# Fitting a nanobody to elongation factor Tu

A protein surface built largely from β-strands poses a problem of shape and charge together. At this site on bacterial elongation factor Tu, a tyrosine and several small nonpolar residues lie among glutamates and an arginine. A binder must cover the former while compensating the latter for any water they lose.

Target sequence: MLRGTKREEVERGQVLAKPGSITPHTHFTGEVYVLSKEEGGRHTPFFNNYRPQFYFRTTDVTGAIELPKDKEMVMPGDNVTITVKLIAPIAMEEGLRFAIREGGRTVGAGVVSKIIE

Starting nanobody: QVQLQESGGGLVMTGGSLRLSCAVSGRTSTLRTYAWFRQAPGKEREFVSGMETLIDKTYSADSVKDRFTISRDKTKNTVYLQMNSLKPEDTAVYYCAAAKKVLSKKIKEPSRFDYWGQGTQVTVSS

Modelled complex:
């Protein structure tokens, strides 16, 4: 696969990425730590289809969380792997760190573990 | 798949300083928590200091919190323990440990750690 340029990405909307390059995506899995109440996080659990803000670098983007099929809820203080569908694409690669936020307040921290789309 | 190797131990006089190093190799991108534990002869392994990588938090046992500082050089994949104002009570084998999860307050529990180093001896003499 050839290394794509930014112009090729713009012209075609999507370019096949080389390993280690950053390209825009909306669908990924993340390994997340959900802050406890004492750490300034949520006071209550969240469930499938929770739609917080995902903070990447300097940008907040809303995304829907899909929990693993056998997990009904996530408690404050949990480590969890989630699947996320963002409403808008964000340049990312595996290992990119992000925050999960509600109204500007950080409620979780994570890292992109697998890019799906 | 993850290996931890401590160095920097030795003999030091009361009031002296040492810096321990923990070289971390292998699949380091999966690690979330690092800690130092110590074990004196005839005693259980006890928590010394620890840090998270996903959240900006460090933890120290009360007995060392004003004297020991944990830090990390991400570029070198190395975790440090700066030990100042050493006392004979600090004599122990010091172990580096790592976990694949954020532990938060559970960082003090040895059973929560996935990887351990071999240990380095620190002896503080009068």
């Amino acid at each position: 696969m050839l290394r794509g340029t930014k112009r090729e990405e713009v012209e075609r909307g999507q370019v096949l990425a080389k390993p280690g390059s950053i390209t825009p995506h909306t669908h990924f899995t993340g390994e997340v730590y959900v802050l406890s109440k004492e750490e300034g996080g949520r006071h209550t659990p969240f469930f499938n289809n929770y739609r917080p803000q995902f903070y990447f670098r300097t940008t907040d983007v809303t995304g829907a969380i899909e929990l693993p099929k056998d997990k009904e809820m996530v408690m404050p203080g949990d480590n969890v792997t989630i699947t996320v569908k963002l409403i808008a694409p964000i340049a990312m690669e595996e290992g990119l760190r992000f925050a999960i936020r509600e109204g500007g307040r950080t409620v979780g921290a994570g890292v992109v573990s697998k890019i799906i789309e | 798949q993850v290996q931890l190797q401590e160095s920097g131990g030795g003999l030091v006089m009361t009031g002296g300083s040492l810096r321990l190093s923990c070289a971390v190799s292998g699949r380091t991108s999966t690690l979330r928590t690092y800690a130092w534990f110590r074990q004196a002869p005839g005693k259980e392994r006890e928590f010394v200091s620890g840090m998270e990588t996903l959240i900006d938090k460090t933890y120290s046992a009360d007995s060392v919190k004003d004297r020991f500082t944990i830090s990390r050089d991400k570029t070198k994949n190395t975790v440090y323990l700066q030990m100042n104002s050493l006392k004979p009570e600090d004599t122990a084998v010091y172990y580096c440990a790592a976990a694949k999860k954020v532990l938060s307050k559970k960082i003090k529990e040895p059973s929560r750690f996935d990887y351990w180093g071999q240990g380095t001896q620190v002896t503080v003499s009068s």

All structures and binding effects described here were computed, not measured. Residues are numbered sequentially along each chain, without an antibody numbering scheme. Every mutation was made in the nanobody and judged against the parent, the best design up to that step.

## Step 1. I55V

I55, in CDR2, rested against target Y33. I55V appeared to impair predicted binding severely, and the starting design remained the parent. No reliable complex emerged. Valine is one carbon smaller, and may have covered the ring too poorly in this arrangement.

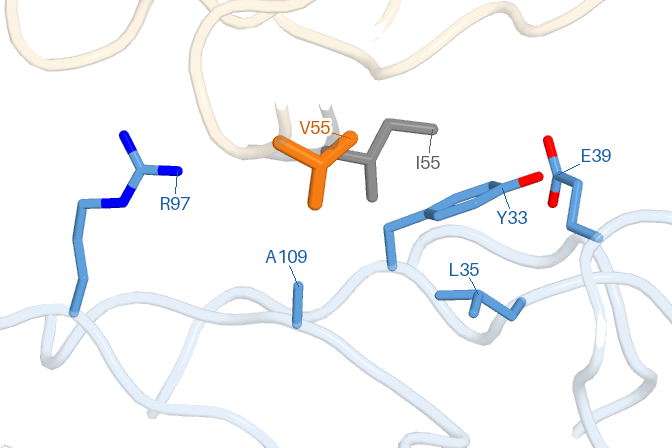
I55V overlaid on the parent's pose near target Y33, L35 and E39, with the old side chain gray, the new one orange and target residues blue. The close-ups each come from a single predicted structure, whose polar contacts are dashed; the text follows the consensus of the predictions, so the two can differ.

## Step 2. V102S

V102, in CDR3, lay against target Y33 and made a backbone hydrogen bond to target N79. The computed binding call for V102S was a large loss, with no dependable pose. Serine could in principle keep the backbone bond, so the cost may have come from placing a hydroxyl where a nonpolar group had met the ring.

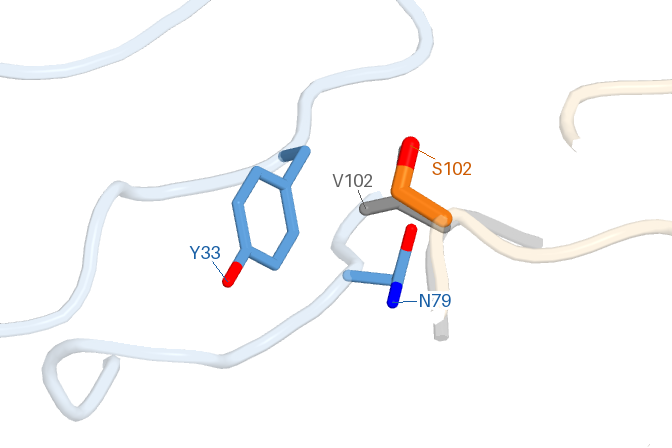
V102S beside target Y33 and N79.

## Step 3. I55M + K101M + S104F

I55 touched target Y33, while in CDR3 K101 leaned on target N79 and S104 hydrogen-bonded to target E39. Under I55M + K101M + S104F, predicted binding was far worse. The complex was too uncertain to interpret, and the loss could not be assigned to any one mutation.

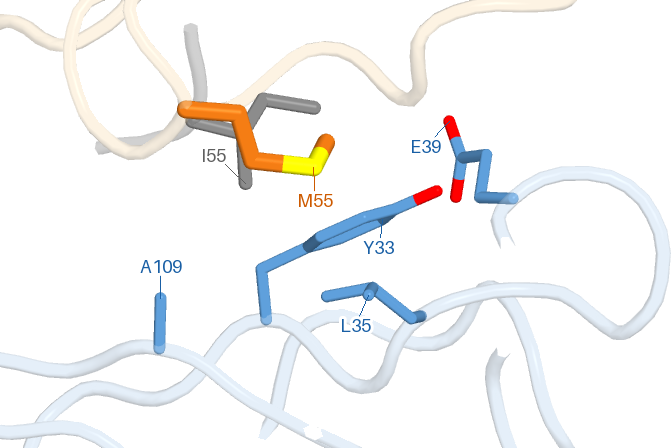
I55M overlaid on the parent's pose near target Y33, L35, E39 and A109.

## Step 4. S104K

The hydroxyl of S104 formed a hydrogen bond with target E39. S104K appeared to weaken modelled binding greatly, leaving no trustworthy pose. Lysine offers a complementary charge, but its long chain probably could not reproduce serine's short-range geometry.

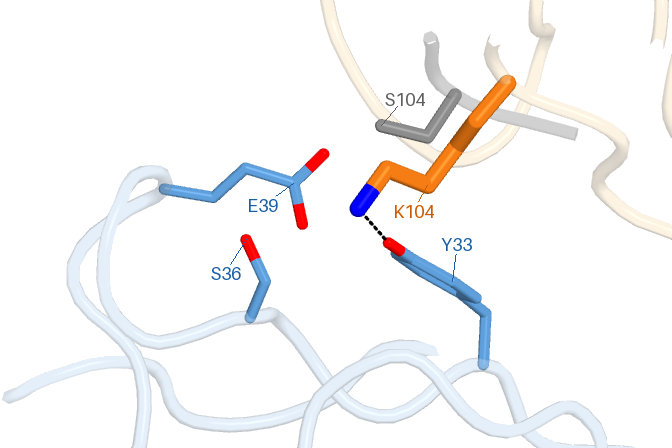
S104K near target Y33, S36 and E39.

## Step 5. S104G

S104G removed the side chain that bonded to target E39. The predicted call was a large loss, and the nanobody found no settled placement. Since both lengthening and deleting the side chain were costly, the small hydroxyl itself probably mattered, although glycine may also have loosened the loop.

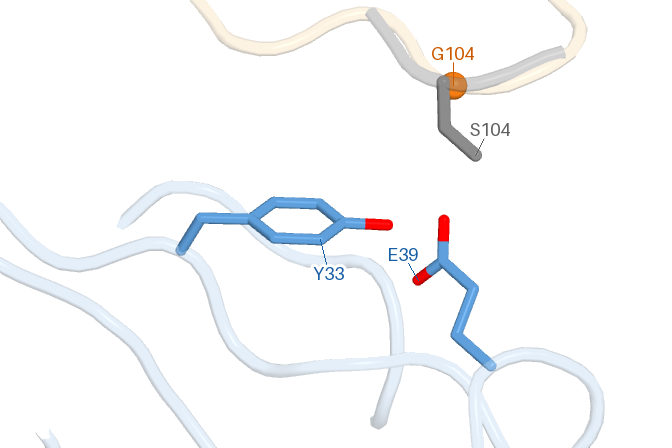
S104G overlaid on the parent's pose beside target Y33 and E39.

## Step 6. R32I + I55V

R32, in CDR1, formed a salt bridge with target E31, and I55 contacted target Y33. Under R32I + I55V, predicted binding was better, and this design became the parent.

The nanobody shifted, with I32 settling against target V111 and V55 against target Y33. S29 gained a hydrogen bond to the backbone of target E94, T30 packed against that residue, and L31 made a backbone hydrogen bond to target R97. K101 lost its contact with target N79, and S104 its bond to target E39.

Because I55V alone had been harmful, R32I made the difference in the V55 background. Trading an ion pair for a nonpolar contact plausibly let CDR1 seat more closely.

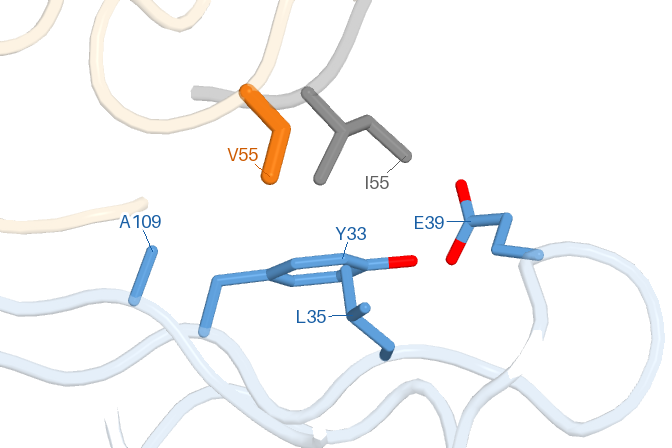
I55V among target Y33, L35, E39 and A109.

## Step 7. T30P + L54Y + V55I

T30 lay against target E94, V55 against target Y33, and L54, in CDR2, against target R97, A109 and G110. T30P + L54Y + V55I appeared to impair predicted binding heavily, and no credible pose resulted. Proline could have constrained CDR1, or the larger side chains could have crowded CDR2; these effects were not separated.

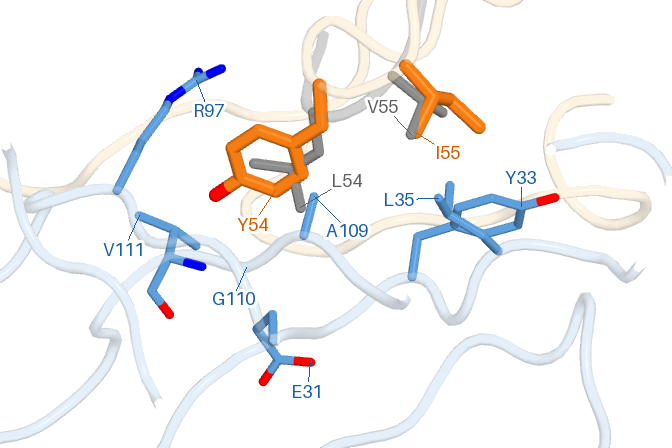
L54Y and V55I overlaid on the parent's pose near target Y33, R97, A109 and G110.

## Step 8. E52M

E52, in CDR2, had no persistent contact with the target. The computed call for E52M was essentially no change, and the parent was kept. Methionine reached target Y33, and framework R72 no longer lay near the like charge of target R97. Both changes looked favorable, so the contacts did not explain the neutral result.

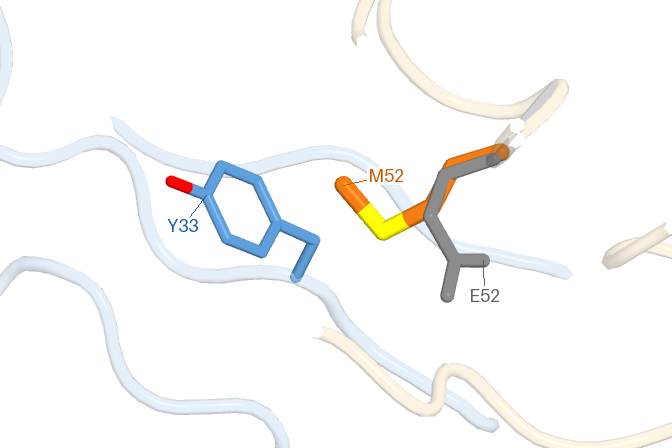
E52M beside target Y33.

## Step 9. S104Y

In the shifted pose, S104 hydrogen-bonded to target N79. Under S104Y, modelled binding was far worse. Tyrosine only grazed that asparagine. It retains a hydroxyl, but the intervening ring probably held it too far out to replace serine's.

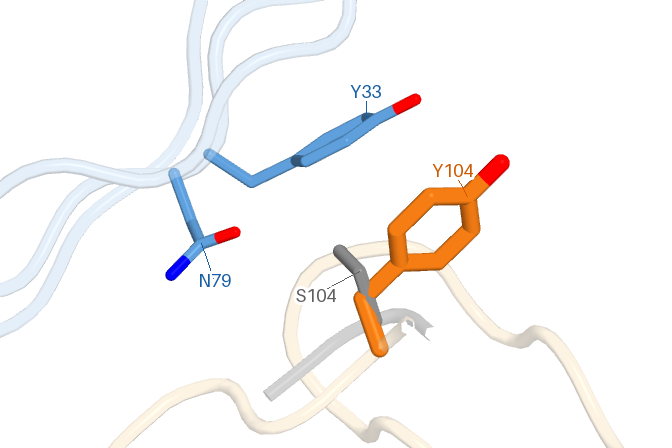
S104Y near target Y33 and N79.

## Step 10. T53N + L54M

T53, in CDR2, bonded to target R97 through both backbone and side chain, while L54 covered target R97, A109 and G110. T53N + L54M appeared to reduce predicted binding sharply. The pose became uncertain, perhaps because two adjacent anchors had been altered at once.

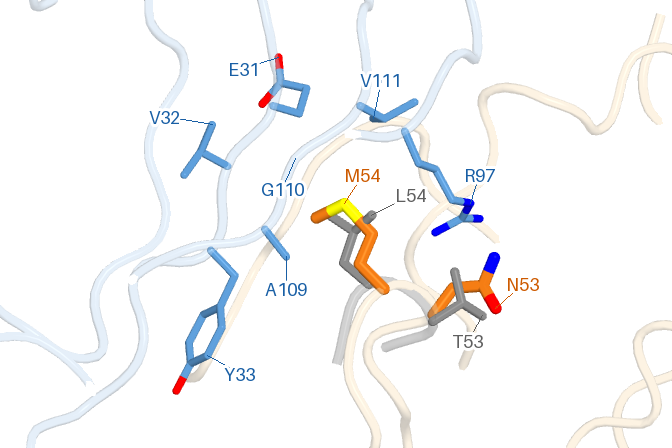
L54M and T53N near target V32, Y33, R97, A109 and G110.

## Step 11. T53N

T53N changed only the threonine that was doubly hydrogen-bonded to target R97. The predicted call was a large loss. Asparagine made just a marginal contact with the arginine, and relief of the like-charge approach by binder R72 did not compensate. Threonine's branched shape and hydroxyl position probably mattered more than polarity alone. This mutation could by itself have accounted for the loss in step 10.

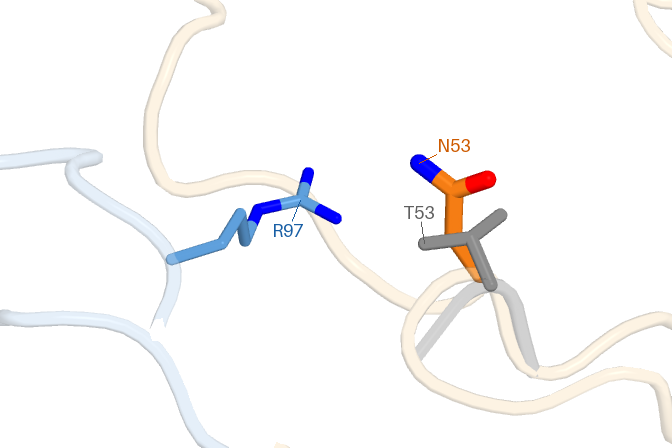
T53N beside target R97.

## Step 12. T28S + K57I + V102G

T28, in CDR1, had no steady target contact. K57, in CDR2, hydrogen-bonded to target Y33 and paired with target E39. V102 touched target Y33 and N79, with a backbone bond to the latter. Under T28S + K57I + V102G, predicted binding was better, and the variant became the parent.

S28 remained free of steady contacts, I57 only brushed target Y33 and E39, and G102 scarcely reached target N79. L31 lost its backbone bond to target R97, but L54 extended its packing to target V32 and Y33. Removing the valine may have allowed this closer fit, though no mutation could be credited individually.

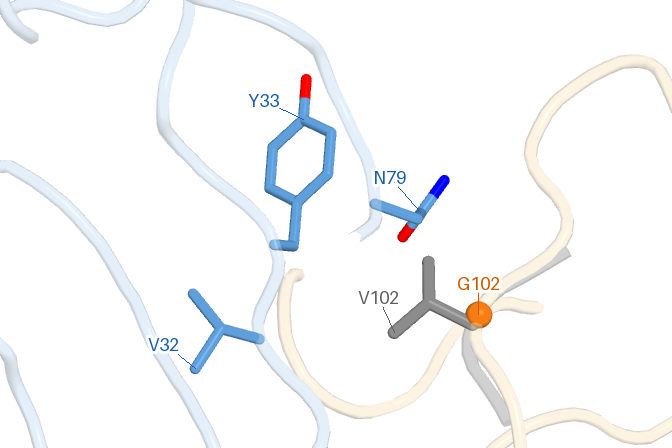
V102G near target V32, Y33 and N79.

## Step 13. L31M + L103M

L31, in CDR1, and L103, in CDR3, made only glancing contacts with target R97 and N79, respectively. L31M + L103M appeared to impair computed binding severely, with no reliable pose. Such slight contacts did not explain the loss; one or both leucines may have supported loop shape.

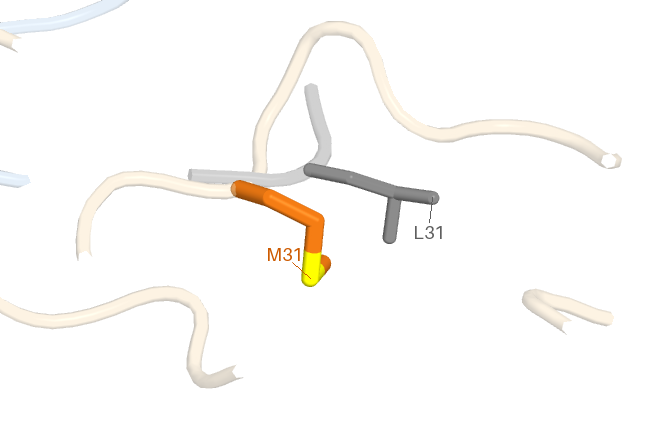
L31M, with no target residue close enough to be drawn.

## Step 14. L54V + I57P + S104E

L54 now contacted target V32, Y33, R97, A109 and G110. I57 skimmed target Y33 and E39, and S104 bonded to target N79. The predicted call for L54V + I57P + S104E was a large loss, and the placement was unresolved. Reduced packing, a restricted backbone or a new negative charge could each have contributed.

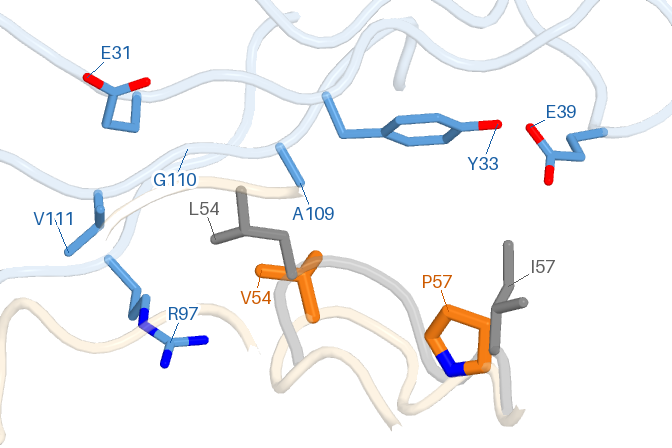
L54V and I57P overlaid on the parent's pose near target Y33, E39, R97, A109 and G110.

## Step 15. T30Y + G102L + S104R

T30 rested on target E94, G102 lay at the fringe of target N79, and S104 hydrogen-bonded to that asparagine. Under T30Y + G102L + S104R, modelled binding was far worse, and no convincing complex formed. All three side chains grew, so crowding was plausible, although its source could not be located.

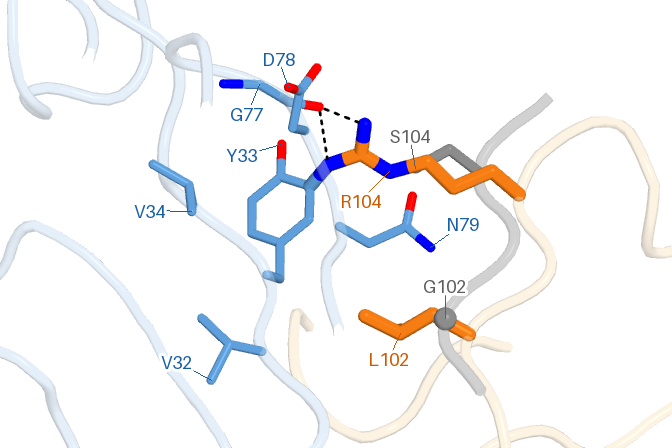
S104R and G102L near target V32, Y33, D78 and N79.

## Step 16. G102H

G102 had only a slight contact with target N79. G102H appeared to impair predicted binding, and the parent stood.

Histidine lay against target Y33, binder R27 gained a salt bridge to target E94, and L31 recovered its backbone bond to target R97. Binder R72 also left the vicinity of that arginine. However, L54 lost its hold on target V32 and Y33. The histidine may have competed with L54 for the ring, at a cost the new contacts did not repay.

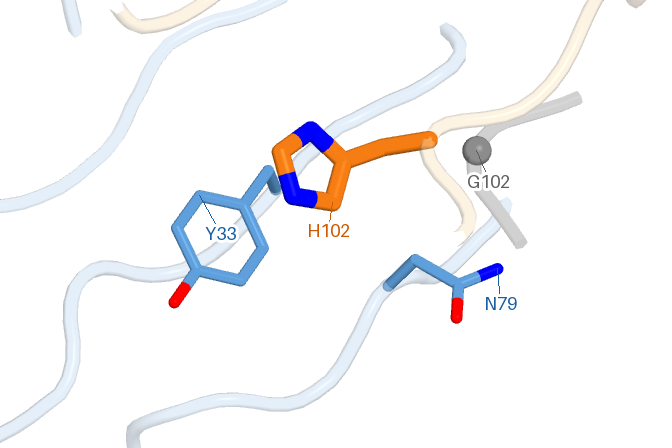
G102H beside target Y33 and N79.

## Step 17. T30N

T30 sat against target E94. The computed call for T30N was a large loss. Asparagine made only faint contacts with target E94, G95 and S113. Its polar amide probably could not replace the compact packing surface of threonine.

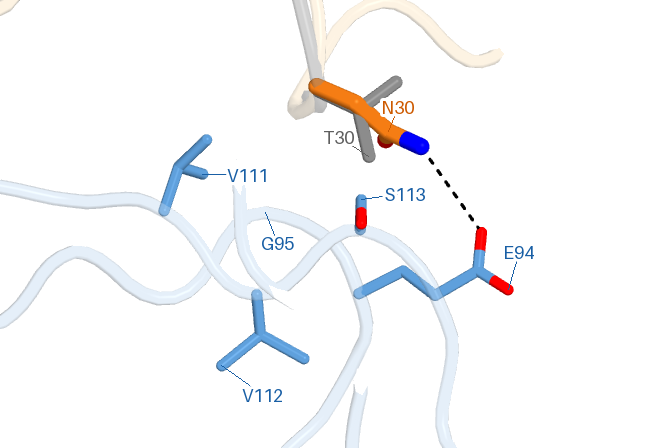
T30N near target E94, G95 and S113.

## Step 18. I57K

I57 made little contact with target Y33 and E39. Under I57K, predicted binding was better, and the mutation was kept. The restored lysine again hydrogen-bonded to the tyrosine and formed a salt bridge with the glutamate, neither of which isoleucine's side chain can do. This implied that the gain in step 12 had come from T28S, V102G or both, in spite of K57I.

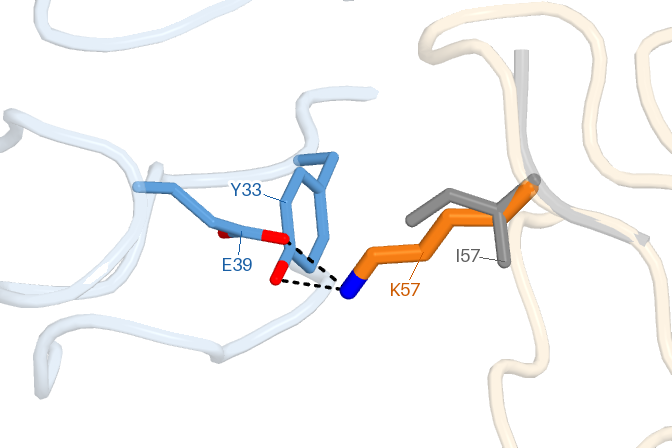
I57K beside target Y33 and E39, with the old binder overlaid on the new pose.

## What the target asks of a binder

The best design came from step 18 and carried T28S + R32I + I55V + V102G. Its predicted binding was far better than that of the starting design, and its interface was modelled with confidence.

Final nanobody: QVQLQESGGGLVMTGGSLRLSCAVSGRSSTLITYAWFRQAPGKEREFVSGMETLVDKTYSADSVKDRFTISRDKTKNTVYLQMNSLKPEDTAVYYCAAAKKGLSKKIKEPSRFDYWGQGTQVTVSS

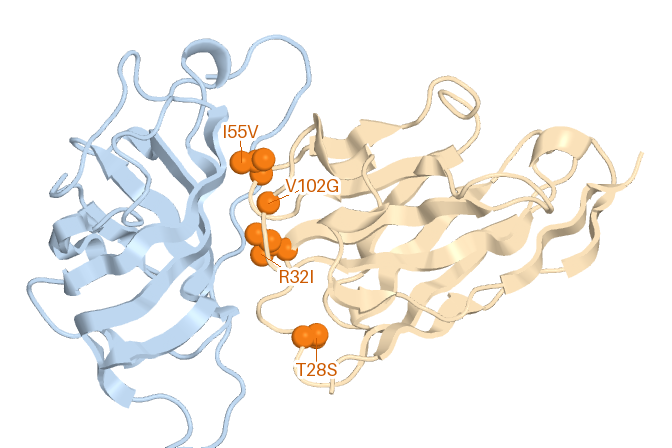
The final complex, with the target pale blue, the binder pale orange and side chains that differ from the start shown as orange spheres.

The predictions favored a closely fitted aliphatic core: L54 across target V32, Y33, R97, A109 and G110, V55 against target Y33, and I32 against target V111. V55 was acceptable only alongside I32, a reminder that a side chain's value depends on the pose.

Around this core, they favored small hydroxyl-bearing residues. T53 bonded to target R97, S104 to target N79 and S29 to the backbone of target E94, while T30 packed against that glutamate. Lysines met the acidic groups, with K57 engaging target E39 and Y33, and K101 pairing with target E31 and hydrogen-bonding to target T81. The approach of binder R72 to target R97 remained a possible source of repulsion.

The predictions disfavored asparagine at binder positions 30 and 53, every replacement tried for S104, and loss of the lysine at 57. In the later pose, glycine suited position 102 better than histidine. New contacts were no guarantee of a predicted gain, particularly when they came at the expense of the packing around L54.